Substitutions in a nanobody modelled against an Enterobacteriaceae ester cyclase

The site on this ester cyclase posed a mixed chemical problem: a binder had to cover hydrophobic side chains while satisfying the polar backbone and charged groups among them. All structures and outcomes below were computed, and none was measured.

Target sequence, possibly a single domain of the protein: MLGKIKVLISEADKVVAYVVFEGIHNNEMHGYKPTGKKVRISLMMLLTIEGGKIKEKRAHFDYNDIVRQIS

Starting nanobody: QVQLQESGGGLVQAGGSLRLSCAASGYTSSIIYMGWYRQAPGKEREFVAAIILGAVTYYADSVKGRFTISRDNAKNTVYLQMNSLKPEDTAVYYCAADTIFGPSLDYWGQGTQVTVSS

The predicted pose of the binder on its target:
């Protein structure tokens, strides 16, 4: 369960999912002690499907976007 | 692959506390998500709490304010501190993780029983 799917695109054996996860900054990160701020994480997932199963999964996100939200 | 081992379950009276642990081993450097799920008899598995990037936490409404998820970055171990326990918290608690690499979206432990007596 990776949050809310905003966009789902598929072609051939590839699936791209744009997923948004929202949480609270409650542990030390990037030198900041817990701030209690809301944090929105946008994930871009690329899945390769073979035989109805996920063969490979990759995820990308902007770490600095998270840091800006807690600084 | 990633292996997850839960511990810390048991029997506790209502109003009491328990601390669950989930130790991750194997290919752990790629884990971006760790979380806790629970399943009571006759019910579907439900989300409890998650920690992302070791820092950003999210809770089910039913446990907010009572449960705290945390991570020991040095040990690849995630904890669930459960306070003010209620009989409805009785369930098998499962640790789960998600990685950026590998053949699976989710890794699961075998579960640990938590029983809260009234």
């Amino acid at each position: 369960m990776l949050g809310k799917i905003k966009v789902l695109i598929s072609e051939a054996d590839k699936v791209v999912a744009y997923v948004v996860f929202e949480g609270i900054h409650n542990n030390e990160m990037h030198g900041y002690k817990p701030t209690g701020k809301k944090v929105r994480i946008s994930l871009m997932m690329l899945l390769t499907i073979e035989g109805g199963k996920i063969k490979e999964k990759r995820a990308h996100f902007d770490y600095n976007d998270i840091v800006r939200q807690i600084s | 692959q990633v292996q997850l081992q839960e511990s810390g379950g048991g029997l506790v009276q209502a109003g009491g506390s328990l601390r669950l642990s989930c130790a991750a081993s194997g290919y752990t450097s790629s884990i971006i998500y760790m979380g806790w799920y629970r399943q009571a008899p006759g019910k579907e598995r439900e989300f409890v709490a998650a920690i992302i990037l070791g820092a950003v936490t999210y809770y089910a409404d039913s446990v907010k304010g009572r449960f705290t998820i945390s991570r020991d970055n040095a040990k690849n171990t995630v904890y669930l501190q459960m306070n003010s326990l209620k009989p409805e918290d009785t369930a098998v608690y499962y640790c789960a993780a998600d990685t950026i690499f590998g053949p699976s979206l989710d890794y699961w432990g075998q579960g640990t029983q938590v029983t809260v007596s009234s």

Numbering ran sequentially along each chain, not by an antibody scheme. All substitutions were in the binder, and three-letter names denote target residues unless marked otherwise. Each mutant was made from, and compared with, the best design so far, and its substitutions were kept only where stated.

1. Tyrosine 33 to arginine in CDR1 was combined with threonine 57 to tyrosine in CDR2. The original tyrosine had rested on Leu2, and the threonine had hydrogen-bonded to Ile24 and Asn26. The modelled interaction got stronger, and both were kept. The arginine reached Met1, Leu2 and Phe21, while the new tyrosine lay against Asn26 and Asn27 and retained the backbone pairing with Ile24. Broader coverage at either position may have helped.

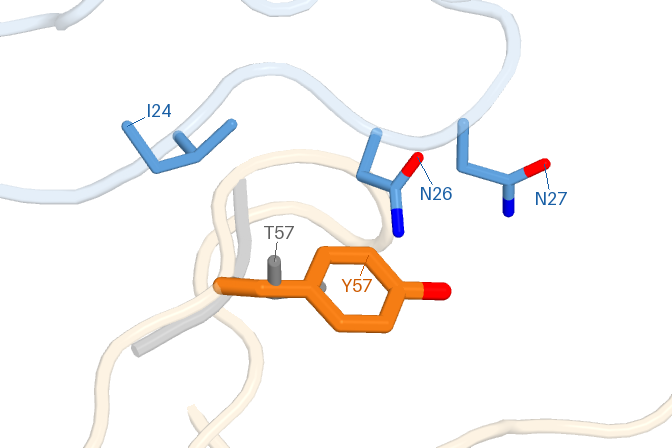
Threonine 57 to tyrosine beside Ile24, Asn26 and Asn27, with the old side chain gray, the new one orange and target residues blue. Only one of the repeated predictions is pictured each time, with dashes for its possible hydrogen bonds; a bond that most other predictions lack is treated as absent in the text.

2. Leucine 53 to phenylalanine in CDR2 came with leucine 105 to arginine in CDR3. The first leucine had touched Phe61; the second had contacted Met45 and Ile54 and bonded through its backbone to Lys57. The calculation disfavored this mutant. Phenylalanine added Ile41 and Ile66, but arginine only grazed Lys57, so lost hydrophobic packing may have outweighed the gain.

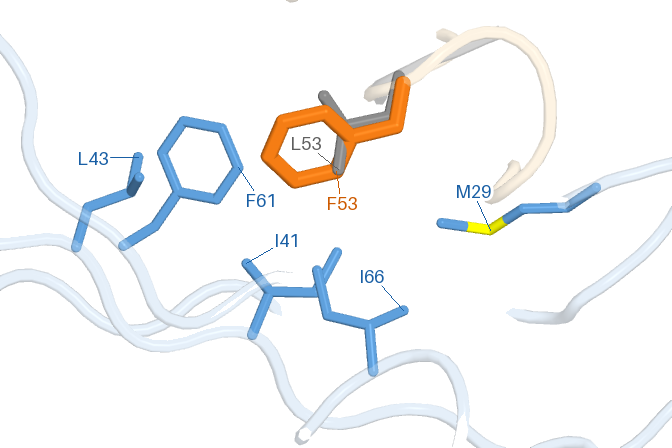
Leucine 53 to phenylalanine near Ile41, Phe61 and Ile66.

3. This mutant carried glycine 54 to serine, aspartate 98 to glutamate, threonine 99 to asparagine and leucine 105 to isoleucine. The glycine backbone had bonded to Asn27, and the other residues had adjoined Lys57. It was a far poorer predicted binder. No reliable binding arrangement emerged, leaving the responsible substitution unidentified.

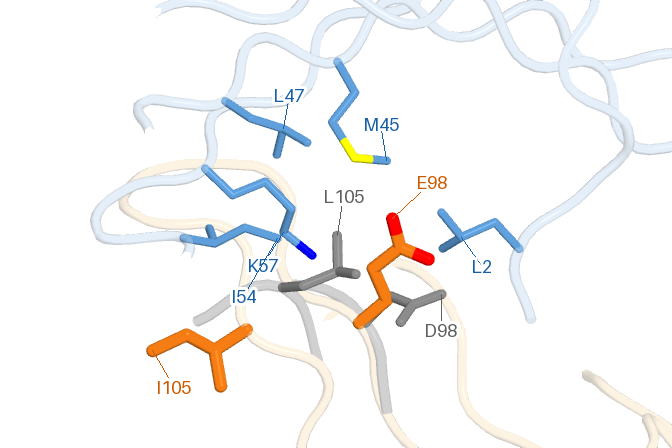
Leucine 105 to isoleucine and aspartate 98 to glutamate, overlaid on the earlier pose near Met45, Ile54 and Lys57.

4. Aspartate 98 to leucine and glycine 102 to asparagine altered residues that had, respectively, brushed Lys57 and paired with its backbone. The modelled interaction weakened. Leucine reached Phe21 and asparagine added a hydrogen bond to Lys57, while binder Tyr37 left Met1. Removing a negative charge near the lysine was a possible cost.

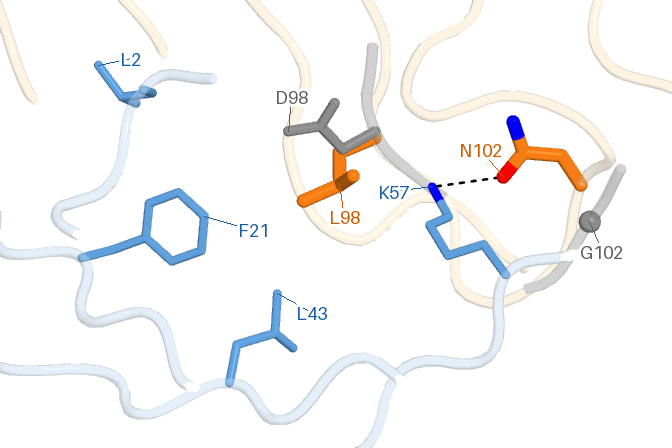
Aspartate 98 to leucine and glycine 102 to asparagine, with Phe21 and Lys57.

5. Isoleucine 100 to valine accompanied glycine 102 to arginine. The old residues had paired with the backbones of Ala59 and Lys57, respectively. The calculation strongly disfavored the mutant. The binder shifted, losing both pairings and contacts with Phe21. A bulky arginine or a shortened hydrophobic side chain may have unseated CDR3 from the strand.

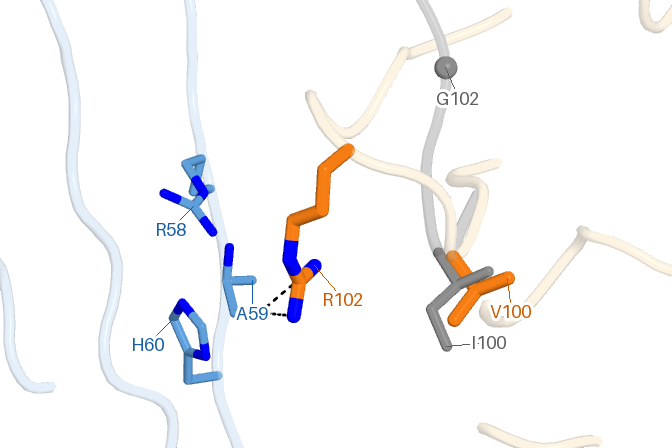
Glycine 102 to arginine and isoleucine 100 to valine near Arg58, Ala59 and His60, with the old binder overlaid on the new pose.

6. Serine 104 to alanine removed a hydroxyl from a residue in marginal contact with Lys57. This gave a better predicted binder and was retained. Alanine touched Lys57 just as lightly, so the contacts did not explain the gain.

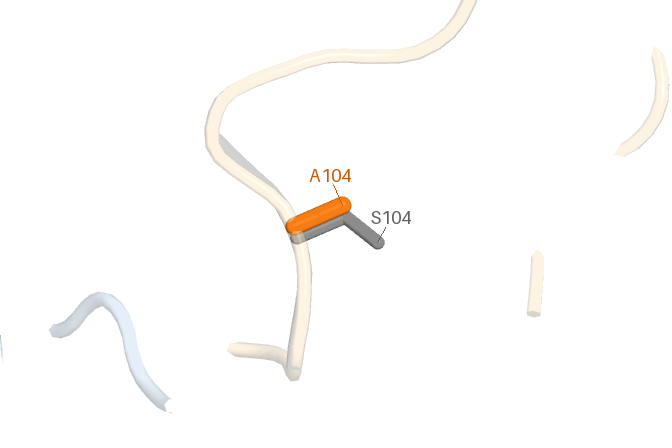
Serine 104 to alanine, with no target residue close enough to draw.

7. Leucine 53 to arginine, valine 56 to isoleucine, tyrosine 58 to phenylalanine and proline 103 to leucine were made together. Leucine had touched Phe61, valine Gly23, Val39 and Ile41, and tyrosine Gly23; proline had skimmed Ile54 through Glu56. The modelled interaction became much weaker. Several side chains gained partners, but the binder moved and the arginine met Tyr63 instead of Phe61. The added packing apparently could not compensate for the displacement.

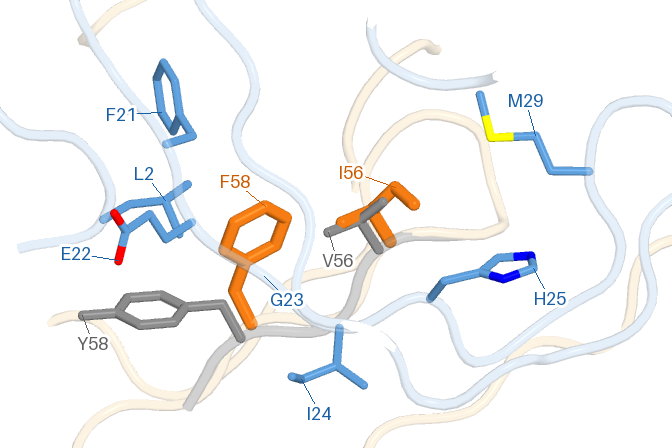
Valine 56 to isoleucine and tyrosine 58 to phenylalanine near Phe21, Gly23 and His25.

8. The substitutions were isoleucine 32 to leucine, arginine 33 to lysine, tyrosine 57 to methionine and isoleucine 100 to valine. In order, the old side chains had met Leu43 (lightly), Met1 and Phe21, Asn26 and Asn27, and Ala59 and Phe61. A poorer predicted binder resulted. Lysine touched only Leu2, methionine lost Asn27, and valine kept only its backbone pairing, suggesting a cost from reduced coverage.

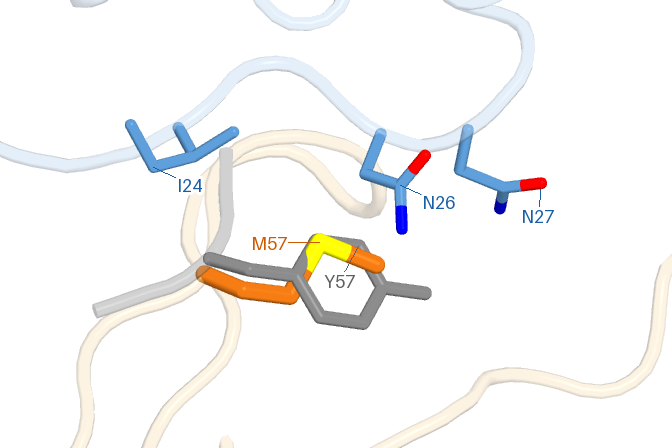
Tyrosine 57 to methionine beside Ile24, Asn26 and Asn27.

9. Tyrosine 57 to threonine and alanine 104 to serine, both reversions, joined phenylalanine 101 to isoleucine and glycine 102 to serine. Tyrosine had covered Asn26 and Asn27, and the others had bordered Lys57 or Arg58. The mutant was disfavored by the calculation. Threonine exchanged ring packing for a hydrogen bond to Asn26, and binder Ile100 lost its packing against Ala59 and Phe61. The reversions were plausible causes, though neither was isolated.

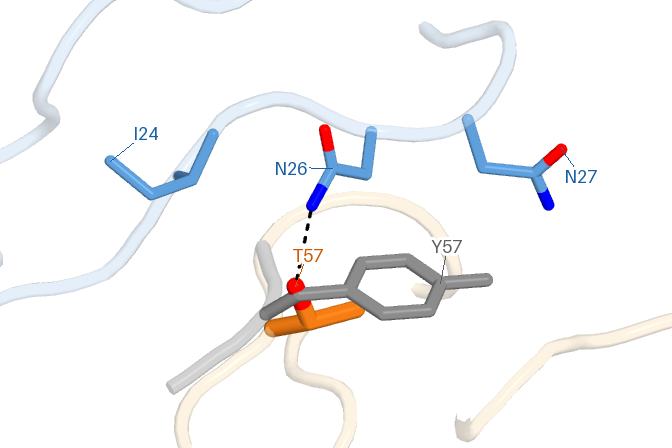
Tyrosine 57 to threonine beside Ile24, Asn26 and Asn27.

10. Leucine 53 to tyrosine, aspartate 98 to tryptophan and threonine 99 to lysine were combined. Leucine had contacted Phe61, aspartate had grazed Met1 and Lys57, and the threonine backbone had bonded to Lys57. The modelled interaction weakened sharply. Both aromatic rings found extensive hydrophobic contacts, but position 99 disengaged. Their bulk may have disturbed the polar fit around Lys57.

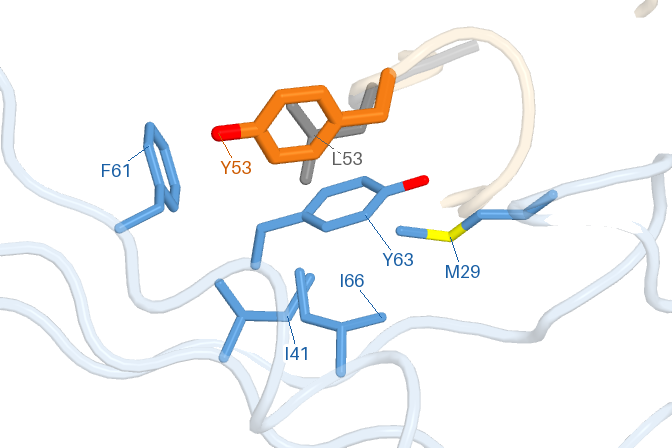
Leucine 53 to tyrosine among Met29, Phe61, Tyr63 and Ile66.

11. Threonine 99 to serine and isoleucine 100 to leucine changed residues whose backbones had bonded to Lys57 and Ala59. The modelled interaction was essentially unchanged, and neither was kept. Those bonds survived, as did packing against Ala59 and Phe61, suggesting that similar side chains were tolerated here.

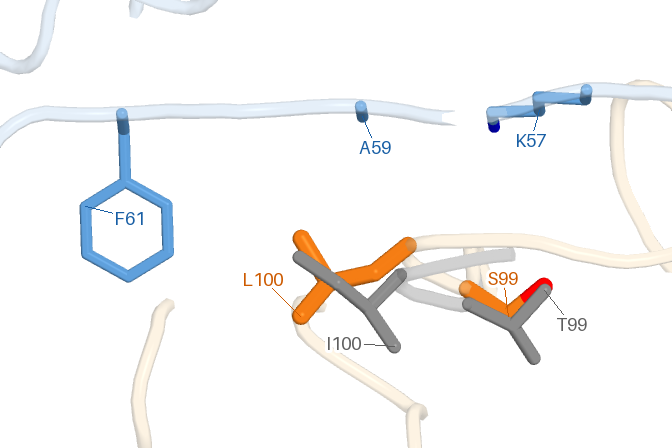
Isoleucine 100 to leucine and threonine 99 to serine, with Lys57, Ala59 and Phe61.

12. Isoleucine 52 to proline was paired with tyrosine 58 to threonine. Isoleucine had sat against Phe21 and Ile41, and tyrosine against Gly23. The calculation heavily disfavored the pair, and the binder could not be placed with confidence. Proline, which restricts the backbone and lacks an amide hydrogen, may have distorted CDR2.

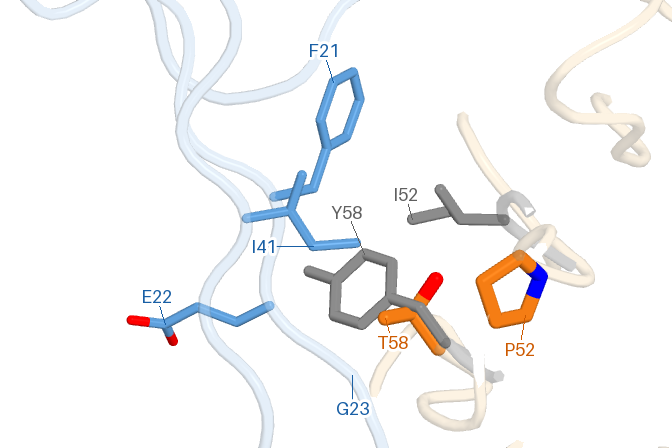
Isoleucine 52 to proline and tyrosine 58 to threonine, overlaid on the earlier pose near Phe21, Gly23 and Ile41.

13. This mutant combined valine 56 to leucine, tyrosine 58 to asparagine and phenylalanine 101 to isoleucine. Valine had touched Gly23, Val39 and Ile41, tyrosine Gly23, and phenylalanine Arg58. The calculation favored it, and all three were carried forward. Leucine additionally reached His25 and Met29, asparagine hydrogen-bonded to the Glu22 backbone, and isoleucine made only glancing contact. A closer CDR2 fit was the likeliest explanation.

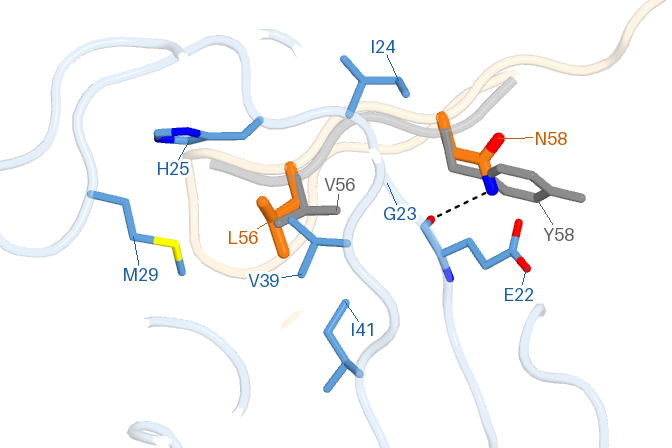
Valine 56 to leucine and tyrosine 58 to asparagine near Glu22, His25, Met29 and Val39.

14. Isoleucine 52 to leucine and aspartate 98 to asparagine replaced a residue resting on Ile41 and one brushing Phe21 and Lys57. The modelled interaction got weaker. Leucine added Phe21, but binder Ala55 lost its backbone pairing with Asn27. That loss, or the missing charge near Lys57, could have been responsible.

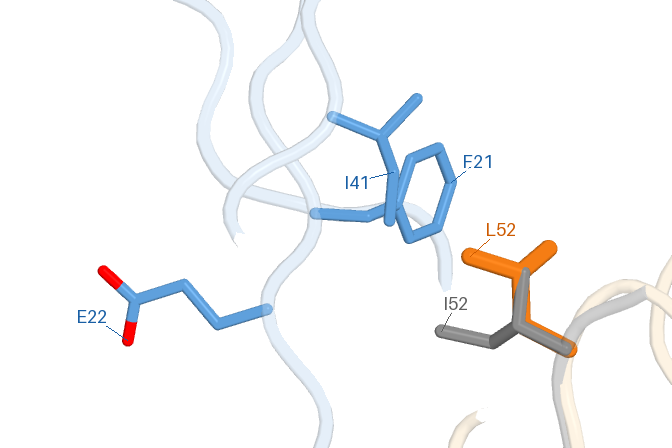
Isoleucine 52 to leucine beside Phe21, Glu22 and Ile41.

15. Isoleucine 32 to leucine came with threonine 99 to glutamine, isoleucine 100 to leucine and glycine 102 to serine. The first residue had scarcely reached Leu43, and the others had made backbone hydrogen bonds to Lys57 or Ala59. The mutant was a better predicted binder and became the best design so far. Those bonds persisted, binder Leu32 settled against Phe21 and Leu43, and binder Asp98 formed a salt bridge with Lys57. Both gains probably helped, although no single substitution could be credited.

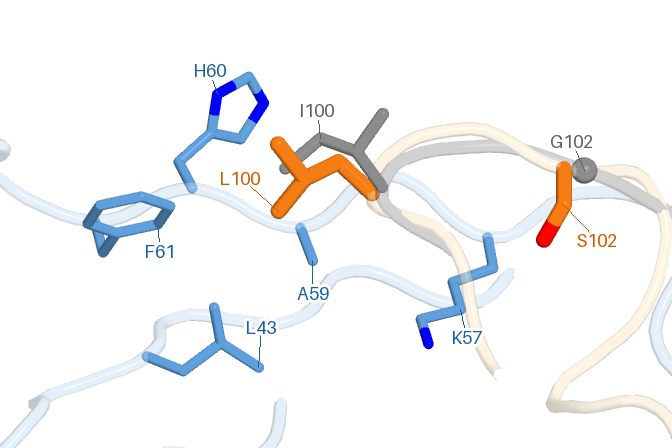
Isoleucine 100 to leucine and glycine 102 to serine along Lys57, Ala59 and Phe61.

16. Aspartate 98 to arginine reversed the charge of the residue salt-bridged to Lys57. Predicted binding became far weaker, and no dependable pose was found. A long cationic side chain probably repelled the lysine or crowded a space suited to a short acid.

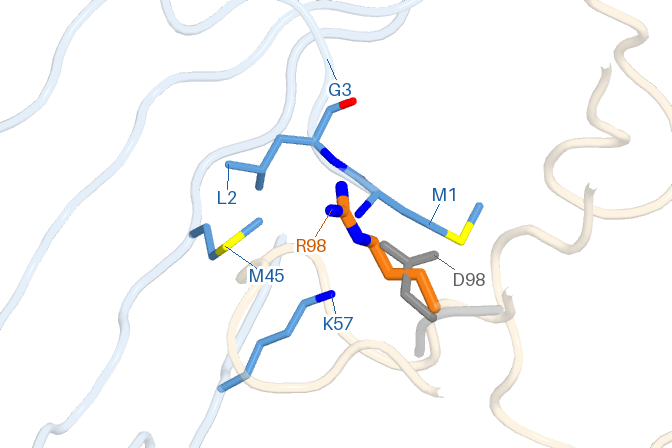
Aspartate 98 to arginine, overlaid on the earlier pose near Met1, Met45 and Lys57.

17. Leucine 53 to threonine and leucine 105 to valine shortened two side chains. The first had covered Met29 and Phe61, and the second Met45, Leu47 and Ile54. The result was a much poorer predicted binder. Threonine merely brushed Met29, valine lost Met45 and Leu47, and the Lys57 salt bridge disappeared. The smaller residues seemed unable to fill these hydrophobic patches.

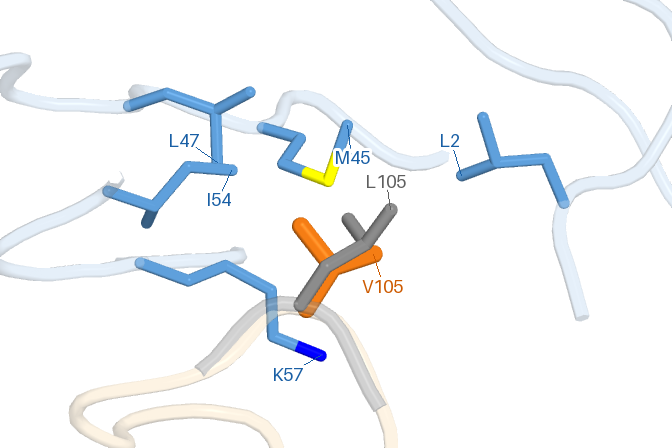
Leucine 105 to valine near Met45, Leu47 and Ile54.

18. Alanine 96 to arginine, leucine 105 to aspartate and aspartate 106 to tyrosine were introduced together. Positions 96 and 106 had engaged Met1, and the leucine had covered Met45, Leu47 and Ile54. The mutant was strongly disfavored by the calculation. The new aspartate formed a salt bridge with Lys57 but left Met45 and Leu47, and several Met1 contacts vanished. The ion pair apparently could not replace the lost packing.

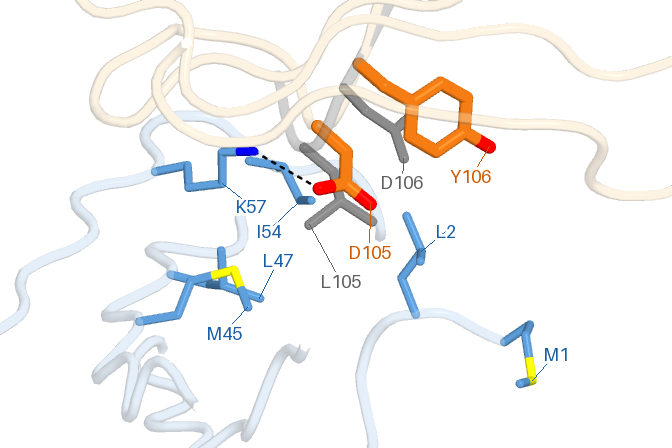
Leucine 105 to aspartate and aspartate 106 to tyrosine near Met1, Met45 and Lys57.

19. Glycine 35 to leucine, leucine 53 to isoleucine and leucine 105 to proline made up this mutant. Glycine had lacked a steady target partner, while the leucines had occupied the Phe61 and Met45 patches. The modelled interaction was much weaker, and the binder's placement was uncertain. Added bulk at position 35 or proline in CDR3 may have deformed the binding surface.

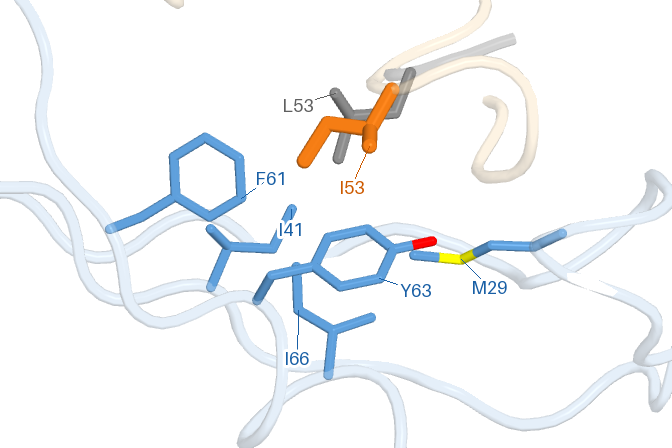
Leucine 53 to isoleucine near Met29, Ile41 and Phe61.

Mutant 15 was the best design overall. It combined the substitutions of mutants 1, 6, 13 and 15, had a confidently modelled interface, and was a far better predicted binder than the starting nanobody.

Final sequence: QVQLQESGGGLVQAGGSLRLSCAASGYTSSILRMGWYRQAPGKEREFVAAIILGALYNYADSVKGRFTISRDNAKNTVYLQMNSLKPEDTAVYYCAADQLISPALDYWGQGTQVTVSS

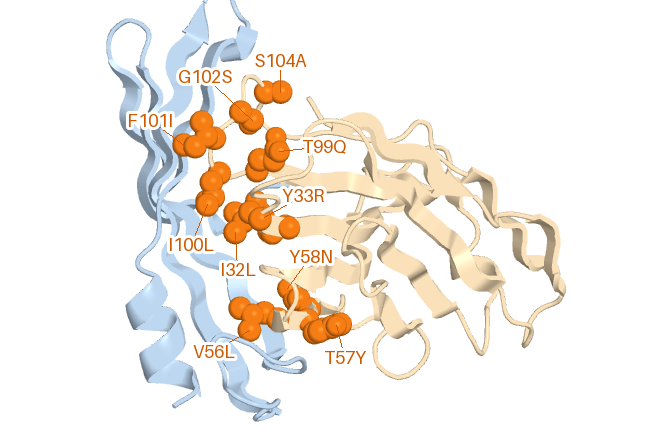
The final complex, with the target pale blue, the binder pale orange and side chains differing from the start as orange spheres.

The predictions favored backbone hydrogen bonding along two target segments, supported by fitted hydrophobic side chains. Binder positions 55 and 57 paired with Ile24, Asn26 and Asn27, and positions 100 and 102 with Ala59 and Lys57. The preferred binder had leucine at 32 against Phe21 and Leu43, isoleucine at 52 against Phe21 and Ile41, and leucines at 53 and 56 around Met29. It placed leucine or isoleucine at 100 against Phe61, and leucine at 105 against Met45, Leu47 and Ile54. Arginine at 33 covered Met1, tyrosine at 57 lay on Asn26, and asparagine at 58 bonded to the Glu22 backbone.

Only two preferences were isolated: alanine over serine at 104, and aspartate over arginine at 98, opposite Lys57. Every mutant that replaced binder Ile52, Leu53, Asp98 or Leu105 was nevertheless disfavored. The predictions thus argued against removing the short acid at 98, shrinking or charging the leucines at 53 and 105, placing proline at 52 or 105, and gaining side-chain contacts at the expense of backbone hydrogen bonds.